Designing a minibinder against a Eucalypteae MATH domain

An exposed beta strand poses a double chemical problem: its backbone needs hydrogen-bond partners, while its mix of greasy, polar and charged side chains needs compatible neighbors. That was the problem presented by our target, a MATH domain-containing protein from Eucalypteae.

Target sequence: MDTLMKSTLCTFGAEVFVIQPAMMREESFTLIRYPTQNTFTFQIENWSKLGTDPLSKEFTFEGRQWKLLVYPKGDAAGKGKSLSVYLEVQHLNEKMKVYAEFNLRVLDQLKNNNKEKRFKRWLSAPRPREGAVDFMPLKDLEKSAKGFVKDDALVVDVQISVVSKL

Starting minibinder, 85 residues: MEEEKKKKRFTFDFVLPYKLDKAGRDFPDEIREDVDNVLIEILDKLDPDEQVRIHMRMRVDEDGRIRIYIKIDIYKRKKKEEEEE

A model of the two together, with the target as the first chain:
Amino acid sequence: MDTLMKSTLCTFGAEVFVIQPAMMREESFTLIRYPTQNTFTFQIENWSKLGTDPLSKEFTFEGRQWKLLVYPKGDAAGKGKSLSVYLEVQHLNEKMKVYAEFNLRVLDQLKNNNKEKRFKRWLSAPRPREGAVDFMPLKDLEKSAKGFVKDDALVVDVQISVVSKL
Amino acid sequence: MEEEKKKKRFTFDFVLPYKLDKAGRDFPDEIREDVDNVLIEILDKLDPDEQVRIHMRMRVDEDGRIRIYIKIDIYKRKKKEEEEE
């Protein structure tokens, strides 16, 4: 019996295909919290001469390309009414997703009373950017006493406090 | 590339209440949203030197159902002079 059982087990073992559950998707990532160089500044010159086209500043952060995107006269529903400001991650394919927490700021260059809004978002190829179409009223930018525009320049920055890394 | 030892772990292991006909796609939106909510709760309570790692897996079980596994590890970042080993 033992010899026959060993022979039988070897034959079955050699011919038996191990059935494994199909793996459809696996994903691992780390959240990088409070990276030391996480603030990226865009100084926009010649503010009074700008048209409706968006402006952007590209930067590299945590191994990815990003864009700080500013519509000086508004985007979409904000056109003619509000400054629009967004953070955009570049070069995502359809399967890539990036989690980010960040603050967008327009600096008060006189009194340091900055306009700031915080965002938390999973970014993906169909939605690679996040921000505010109505970040602040254009009328506030036109008032020199408010200090946002100084020496015909606006200063916008983004501070990325959390980002996912594979 | 290994991080330091883990301190806390949360695991979620469950079967979807419906069948997906597009196996191999992204995790369902409600799973992403649940992870977001858990992350918000965890991140608000972490010490500044703590880091979070997430592992997510979606597979077809032996019963032919879609199974979701999520593991969230919270650990101290290994970094500097006075490290704890």
């Amino acid at each position: 019996m033992d010899t026959l059982m060993k022979s039988t087990l070897c034959t079955f073992g050699a011919e038996v295909f191990v059935i494994q559950p199909a793996m459809m998707r696996e994903e691992s990532f780390t959240l990088i919290r409070y990276p030391t160089q996480n603030t990226f500044t865009f100084q926009i010159e010649n503010w009074s001469k700008l048209g409706t086209d968006p402006l952007s500043k590209e930067f590299t952060f945590e191994g990815r390309q990003w864009k700080l995107l500013v519509y000086p006269k508004g985007d979409a529903a904000g056109k003619g009414k509000s400054l629009s400001v967004y953070l955009e991650v570049q070069h995502l394919n359809e399967k890539m997703k990036v989690y980010a927490e960040f603050n967008l700021r327009v600096l008060d260059q006189l009194k340091n009373n900055n306009k700031e809004k915080r965002f938390k978002r999973w970014l993906s190829a169909p939605r690679p950017r996040e921000g505010a179409v109505d970040f602040m009223p254009l009328k506030d930018l036109e008032k020199s006493a408010k200090g946002f525009v100084k020496d015909d320049a606006l200063v916008v920055d983004v501070q990325i406090s959390v980002v996912s890394k594979l | 590339m290994e991080e330091e030892k883990k301190k806390k772990r949360f695991t979620f292991d469950f079967v979807l209440p419906y069948k997906l006909d597009k196996a191999g796609r992204d995790f369902p939106d409600e799973i992403r949203e649940d992870v977001d909510n858990v992350l918000i709760e965890i991140l608000d309570k972490l010490d500044p030197d703590e880091q979070v790692r997430i592992h997510m897996r979606m597979r077809v079980d032996e019963d032919g159902r879609i199974r979701i596994y999520i593991k969230i590890d919270i650990y101290k970042r290994k970094k500097k002079e006075e490290e704890e080993e």

The binder's second strand paired with target R25, E27, F29 and L31, while its first helix and nearby loops lay alongside. I will always label target residues; all others belong to the binder. Every structure and outcome was computed, with a predicted interface score standing in for an assay. Each variant was made from, and compared with, the best design so far, the baseline.

We began with R32F+M56R. Loop residue R32 formed a salt bridge with target E27 but sat near the positive target R25 and K97; strand residue M56 rested on target F29. Predicted affinity increased, and this became the baseline. In a shifted pose, F32 lay against target R25 and E27, and R56 took over the salt bridge. Together, the changes probably relieved repulsion while preserving a charge pair.

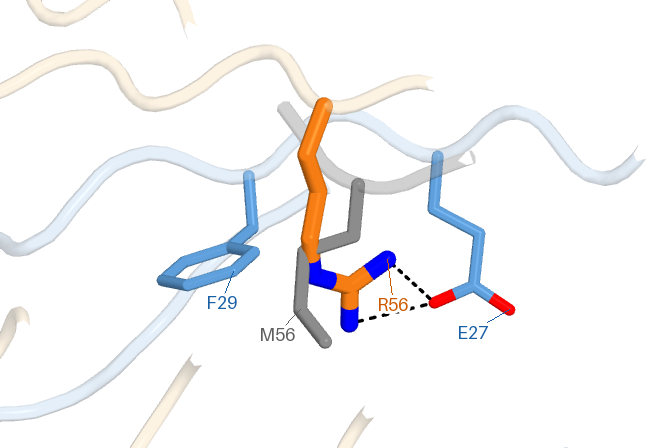
M56R beside target E27 and F29, with the old side chain gray, the new one orange and target residues blue. Each close-up shows one of several predicted models, with close polar atoms joined by dashes; the text follows the consensus of the predictions, so the two can differ.

Next came R53Q+V60F, both on the strand. R53 had lain across target S28, F29 and T30, hydrogen-bonding to the last, and V60 had paired with target M23. The variant was inferior by the score. F60 kept its contacts, but Q53 only grazed the target, suggesting that arginine's reach was missed.

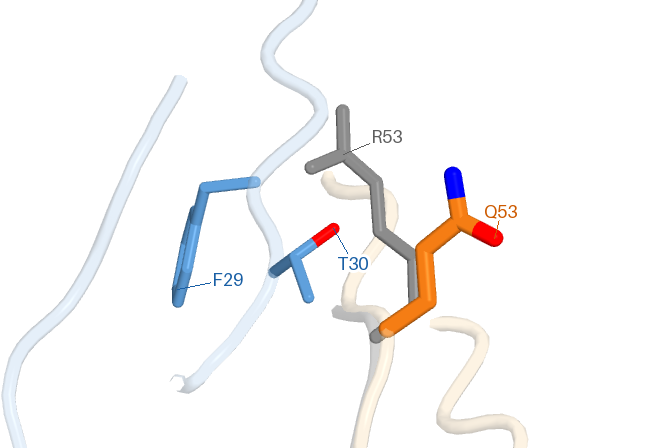
R53Q near target F29 and T30, with the old binder laid onto the new pose.

F27V+L46Q+I54M altered a loop ring covering target M23, M24 and R25, a loop residue whose backbone bonded to target R33, and a strand residue against target F29. Predicted affinity was far lower. No reliable pose emerged, so contacts could not explain the loss.

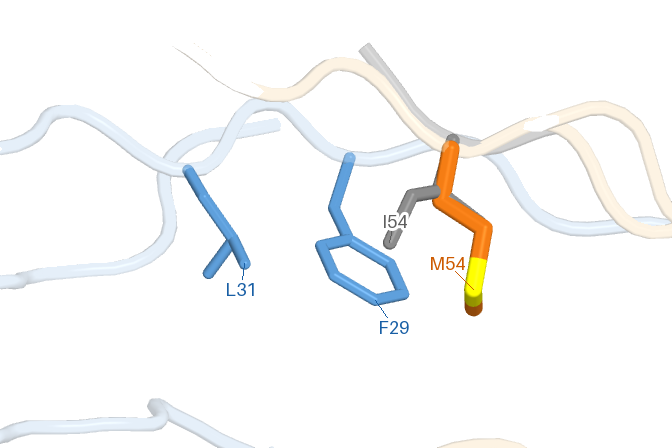
I54M near target F29 and L31, with the variant laid onto the earlier pose.

In I40K+R53D, helix residue I40 had touched target Y99 and W122, and R53 had spanned target S28 to T30. The pair was predicted to diminish binding. The binder shifted, K40 merely brushed target K120, and D53 kept only the hydrogen bond to target T30. Lost packing at either position may have been responsible.

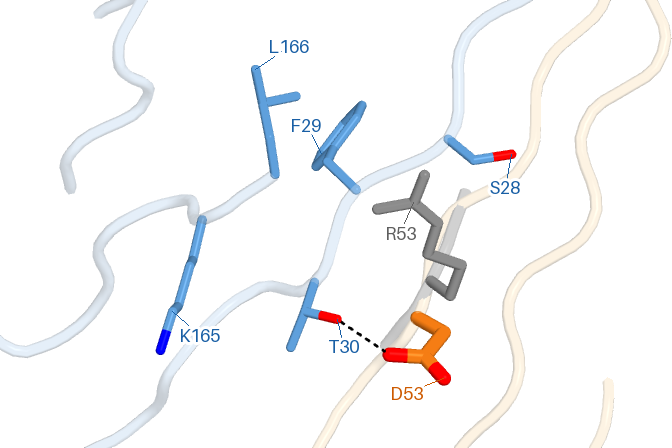
R53D with target S28, F29, T30, K165 and L166.

I40L+H55R+R77L revisited that contact with target Y99 and W122, along with H55, hydrogen-bonded to target E26 and S28, and loop residue R77, bonded to the backbone of target R33 and Y34. Predicted affinity decreased. In the altered pose, L40 retained only target Y99, R55 made glancing contacts, and L77 had no steady partner. The missing hydrogen bonds were a plausible cost.

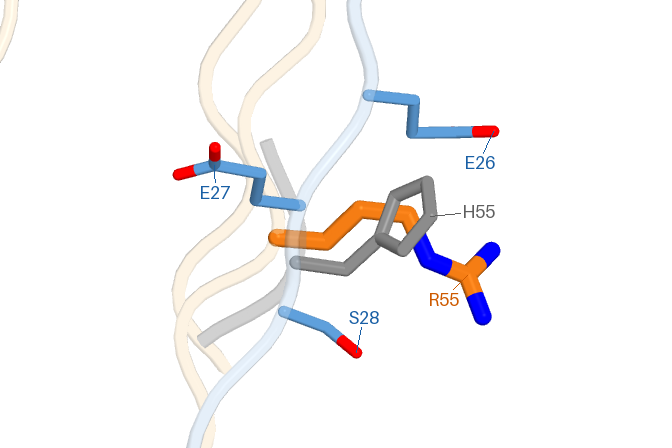
H55R opposite target E26, E27 and S28.

Then came E33W+R57N+R77L. Helix residue E33 had skimmed target K97, R57 had leaned on target M24 and E26, and R77 had held the target backbone. This combination scored as inferior. The pose moved and W33 reached target K97 and W122, but N57 kept only target M24 and L77 let go. Apparently the added aromatic surface did not cover the losses.

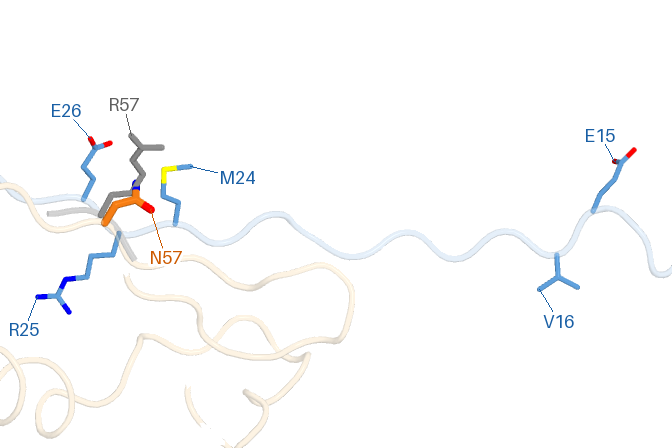
R57N near target M24, R25 and E26.

F32H+R53E+R77K replaced the ring against target R25 and E27, the arginine across target S28 to T30, and the arginine bonded to target R33 and Y34. Predicted affinity was lower, and the binder could not be placed with confidence, leaving the cause open.

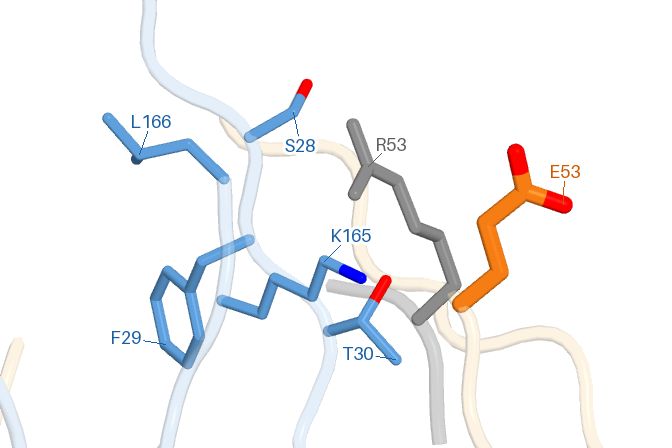
R53E near target S28, F29 and T30, with the variant laid onto the earlier pose.

With L20V+N37D+I54V, the old residues had touched target M23 from a loop, hydrogen-bonded to target W122 from the helix, and pressed on target F29 from the strand, respectively. The variant was superior by the score, and all three changes were carried forward. V20 and D37 made no steady contacts, while V54 kept its pairing and packing. As the binder shifted, L39 gained target L31 and L43 gained a backbone hydrogen bond to target R33, though F32 and I40 lost some packing. Perhaps the smaller valine let the helix settle differently, but its effect was not isolated.

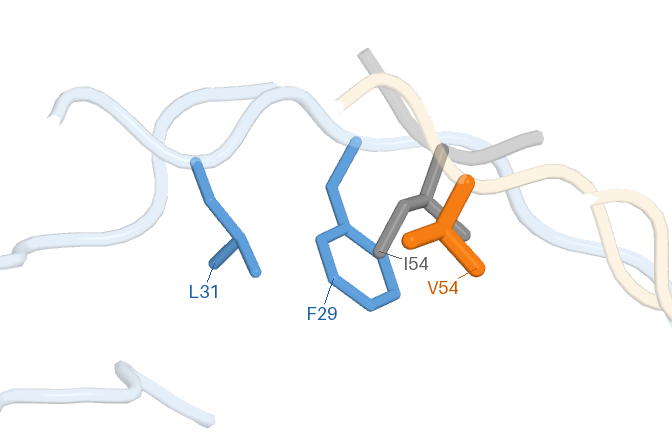
I54V beside target F29 and L31.

D37N+L43A+M58A followed. D37 had no steady partner, L43 rested on target L31, and M58 paired with target R25 through its backbone. Predicted affinity decreased. Both alanines kept their backbone bonds, but positions 39 and 43 lost target L31, and L46 and D47 lost target R33. Shortening the leucine may have loosened the helix and the loop after it.

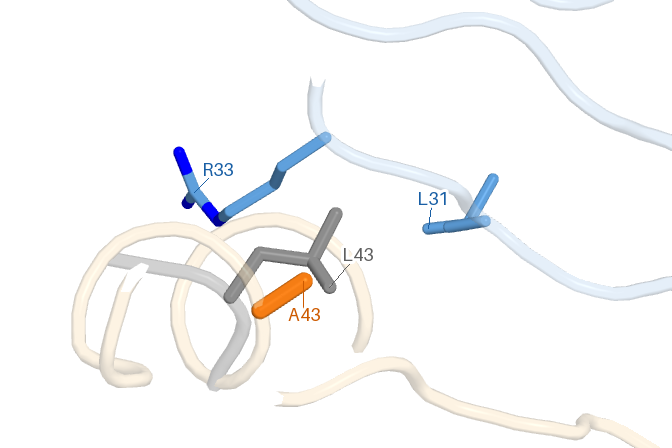
L43A near target L31 and R33, with the old binder laid onto the new pose.

E50Q+M58G involved two strand residues that made only backbone hydrogen bonds, to target R33 and R25 respectively. The changes were predicted to boost binding, and both joined the baseline. Those bonds survived, while I31 and F32 now met target R25, and F32 also met target E27. Removing methionine's bulk may have made room for that loop, although removing the charge at position 50 could also have contributed.

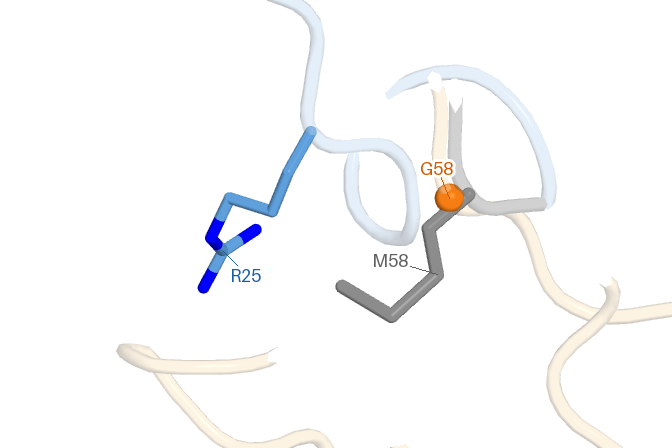
M58G beside target R25.

In H55D+R57G, H55 had hydrogen-bonded to target E26 and S28, while R57 had touched target M24 and formed a salt bridge with target E26. Predicted affinity came out lower. D55 held only target S28, and G57 made little contact. The likely problem was that the target glutamate lost both partners and acquired a negative neighbor.

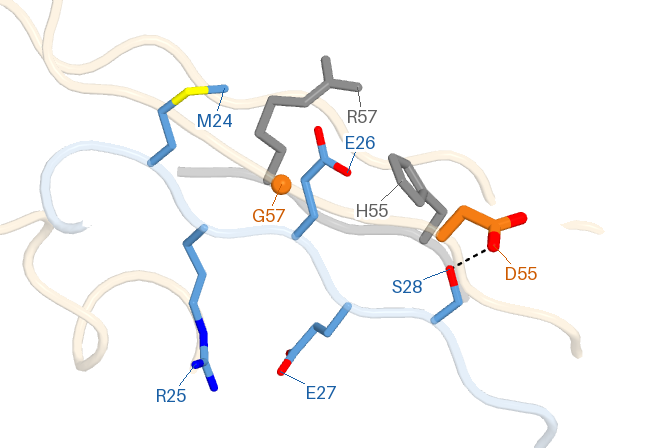
H55D+R57G along target M24 through S28.

L43V+R53K+G58A changed the leucine against target L31 and Y99, the arginine over target S28 to T30, and the glycine paired with target R25. The result was far inferior by the score. V43 touched only target R33, K53 scarcely reached the target strand, and A58 kept its backbone bond. I would suspect the first two changes, since both gave up side-chain contacts.

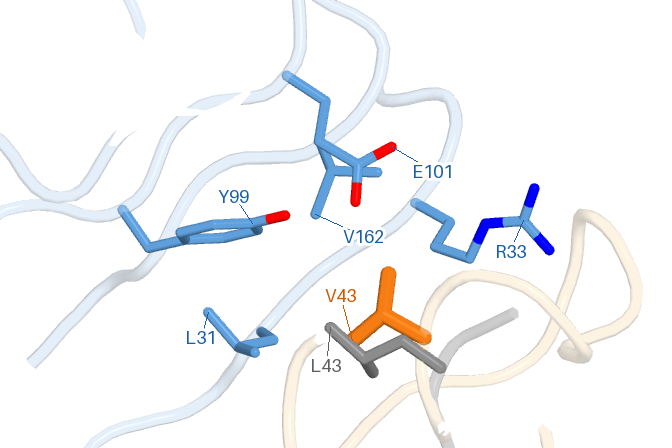
L43V among target L31, R33, Y99 and E101.

P48E+R53K combined a change to the loop proline against target Y34 with the same replacement of the arginine bonded to target T30. Predicted affinity decreased sharply. E48 still touched the tyrosine, but K53 again made only faint contact. Positive charge alone seemed insufficient at position 53, though losing proline's rigidity may also have mattered.

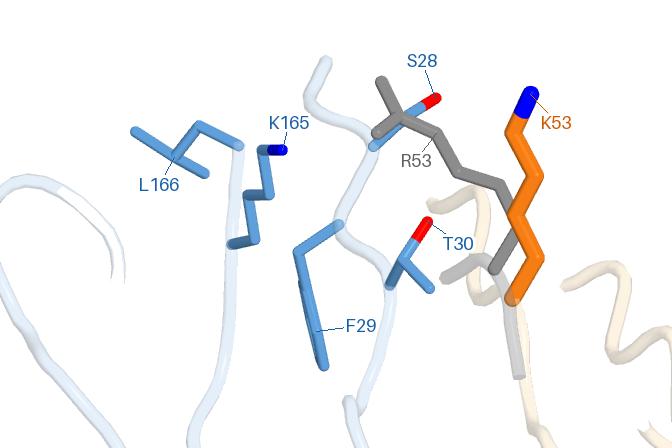
R53K with target S28, F29, T30, K165 and L166.

For L46Y+V54A+R59M, the original side chains had rested on target R33, F29 and M24, respectively. This set was predicted to diminish binding greatly. Y46 made a backbone bond to target R33 in place of packing, while A54 and M59 kept their partners. Elsewhere, loop contacts rearranged, with F27 losing target M23 and M24. Alanine may have been too small, but the contacts did not clearly explain so large a drop.

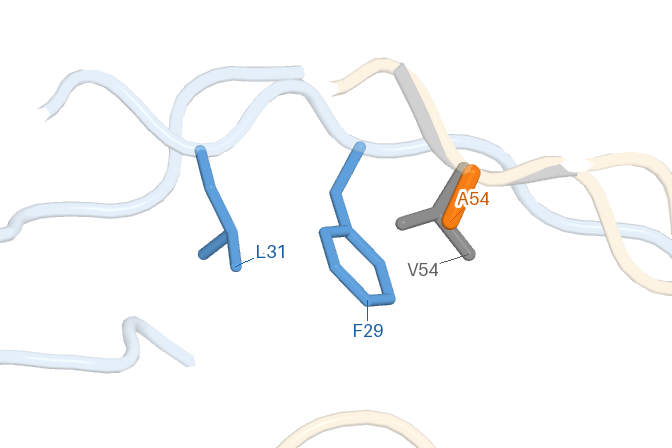
V54A beside target F29 and L31.

I40V+G58A trimmed the helix residue touching target Y99 and added a methyl group to the residue paired with target R25. Predicted affinity was essentially unchanged, and the baseline stayed. Both contacts persisted, suggesting that these small differences in size were tolerated.

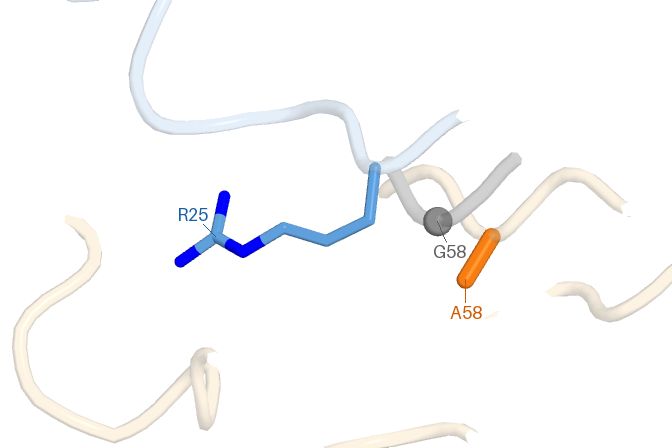
G58A beside target R25.

The best design overall therefore carried L20V+R32F+N37D+E50Q+I54V+M56R+M58G. Its predicted affinity was far higher than that of the start, and its interface was modelled with confidence.

Final sequence: MEEEKKKKRFTFDFVLPYKVDKAGRDFPDEIFEDVDDVLIEILDKLDPDQQVRVHRRGRVDEDGRIRIYIKIDIYKRKKKEEEEE

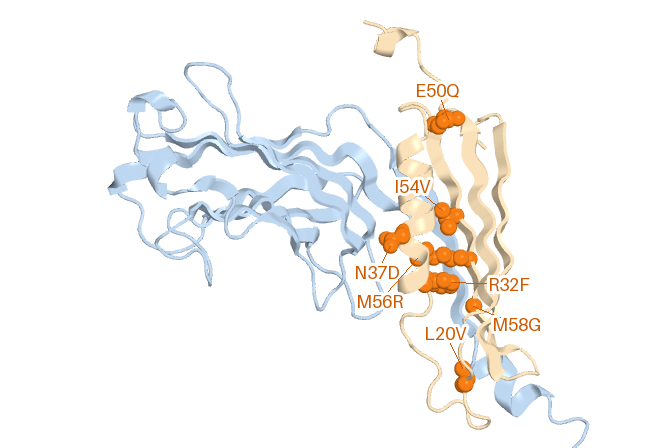
The final complex, with the target pale blue, the binder pale orange and side chains that differ from the start as orange spheres.

So what did this target want? Because changes always came in groups, the preferences at single positions remained inferences. The predictions favored a strand whose positions 52, 54, 56, 58 and 60 paired with the target backbone from L31 back to M23. Along it, they favored arginine at 53 across target T30, histidine at 55 and arginine at 57 for target E26, and arginine at 56 for target E27, with a compact valine at 54 and glycine or alanine at 58.

Around the strand, they favored phenylalanines at 27 and 32 over target M23 to E27, leucines at 39 and 43 on target L31, isoleucine or valine at 40 against target Y99, and arginine at 77 for the backbone of target R33 and Y34. They argued against replacing R53, even with lysine, shortening L43, stripping target E26 of its partners, or putting a positive charge at 32 beside target R25 and K97.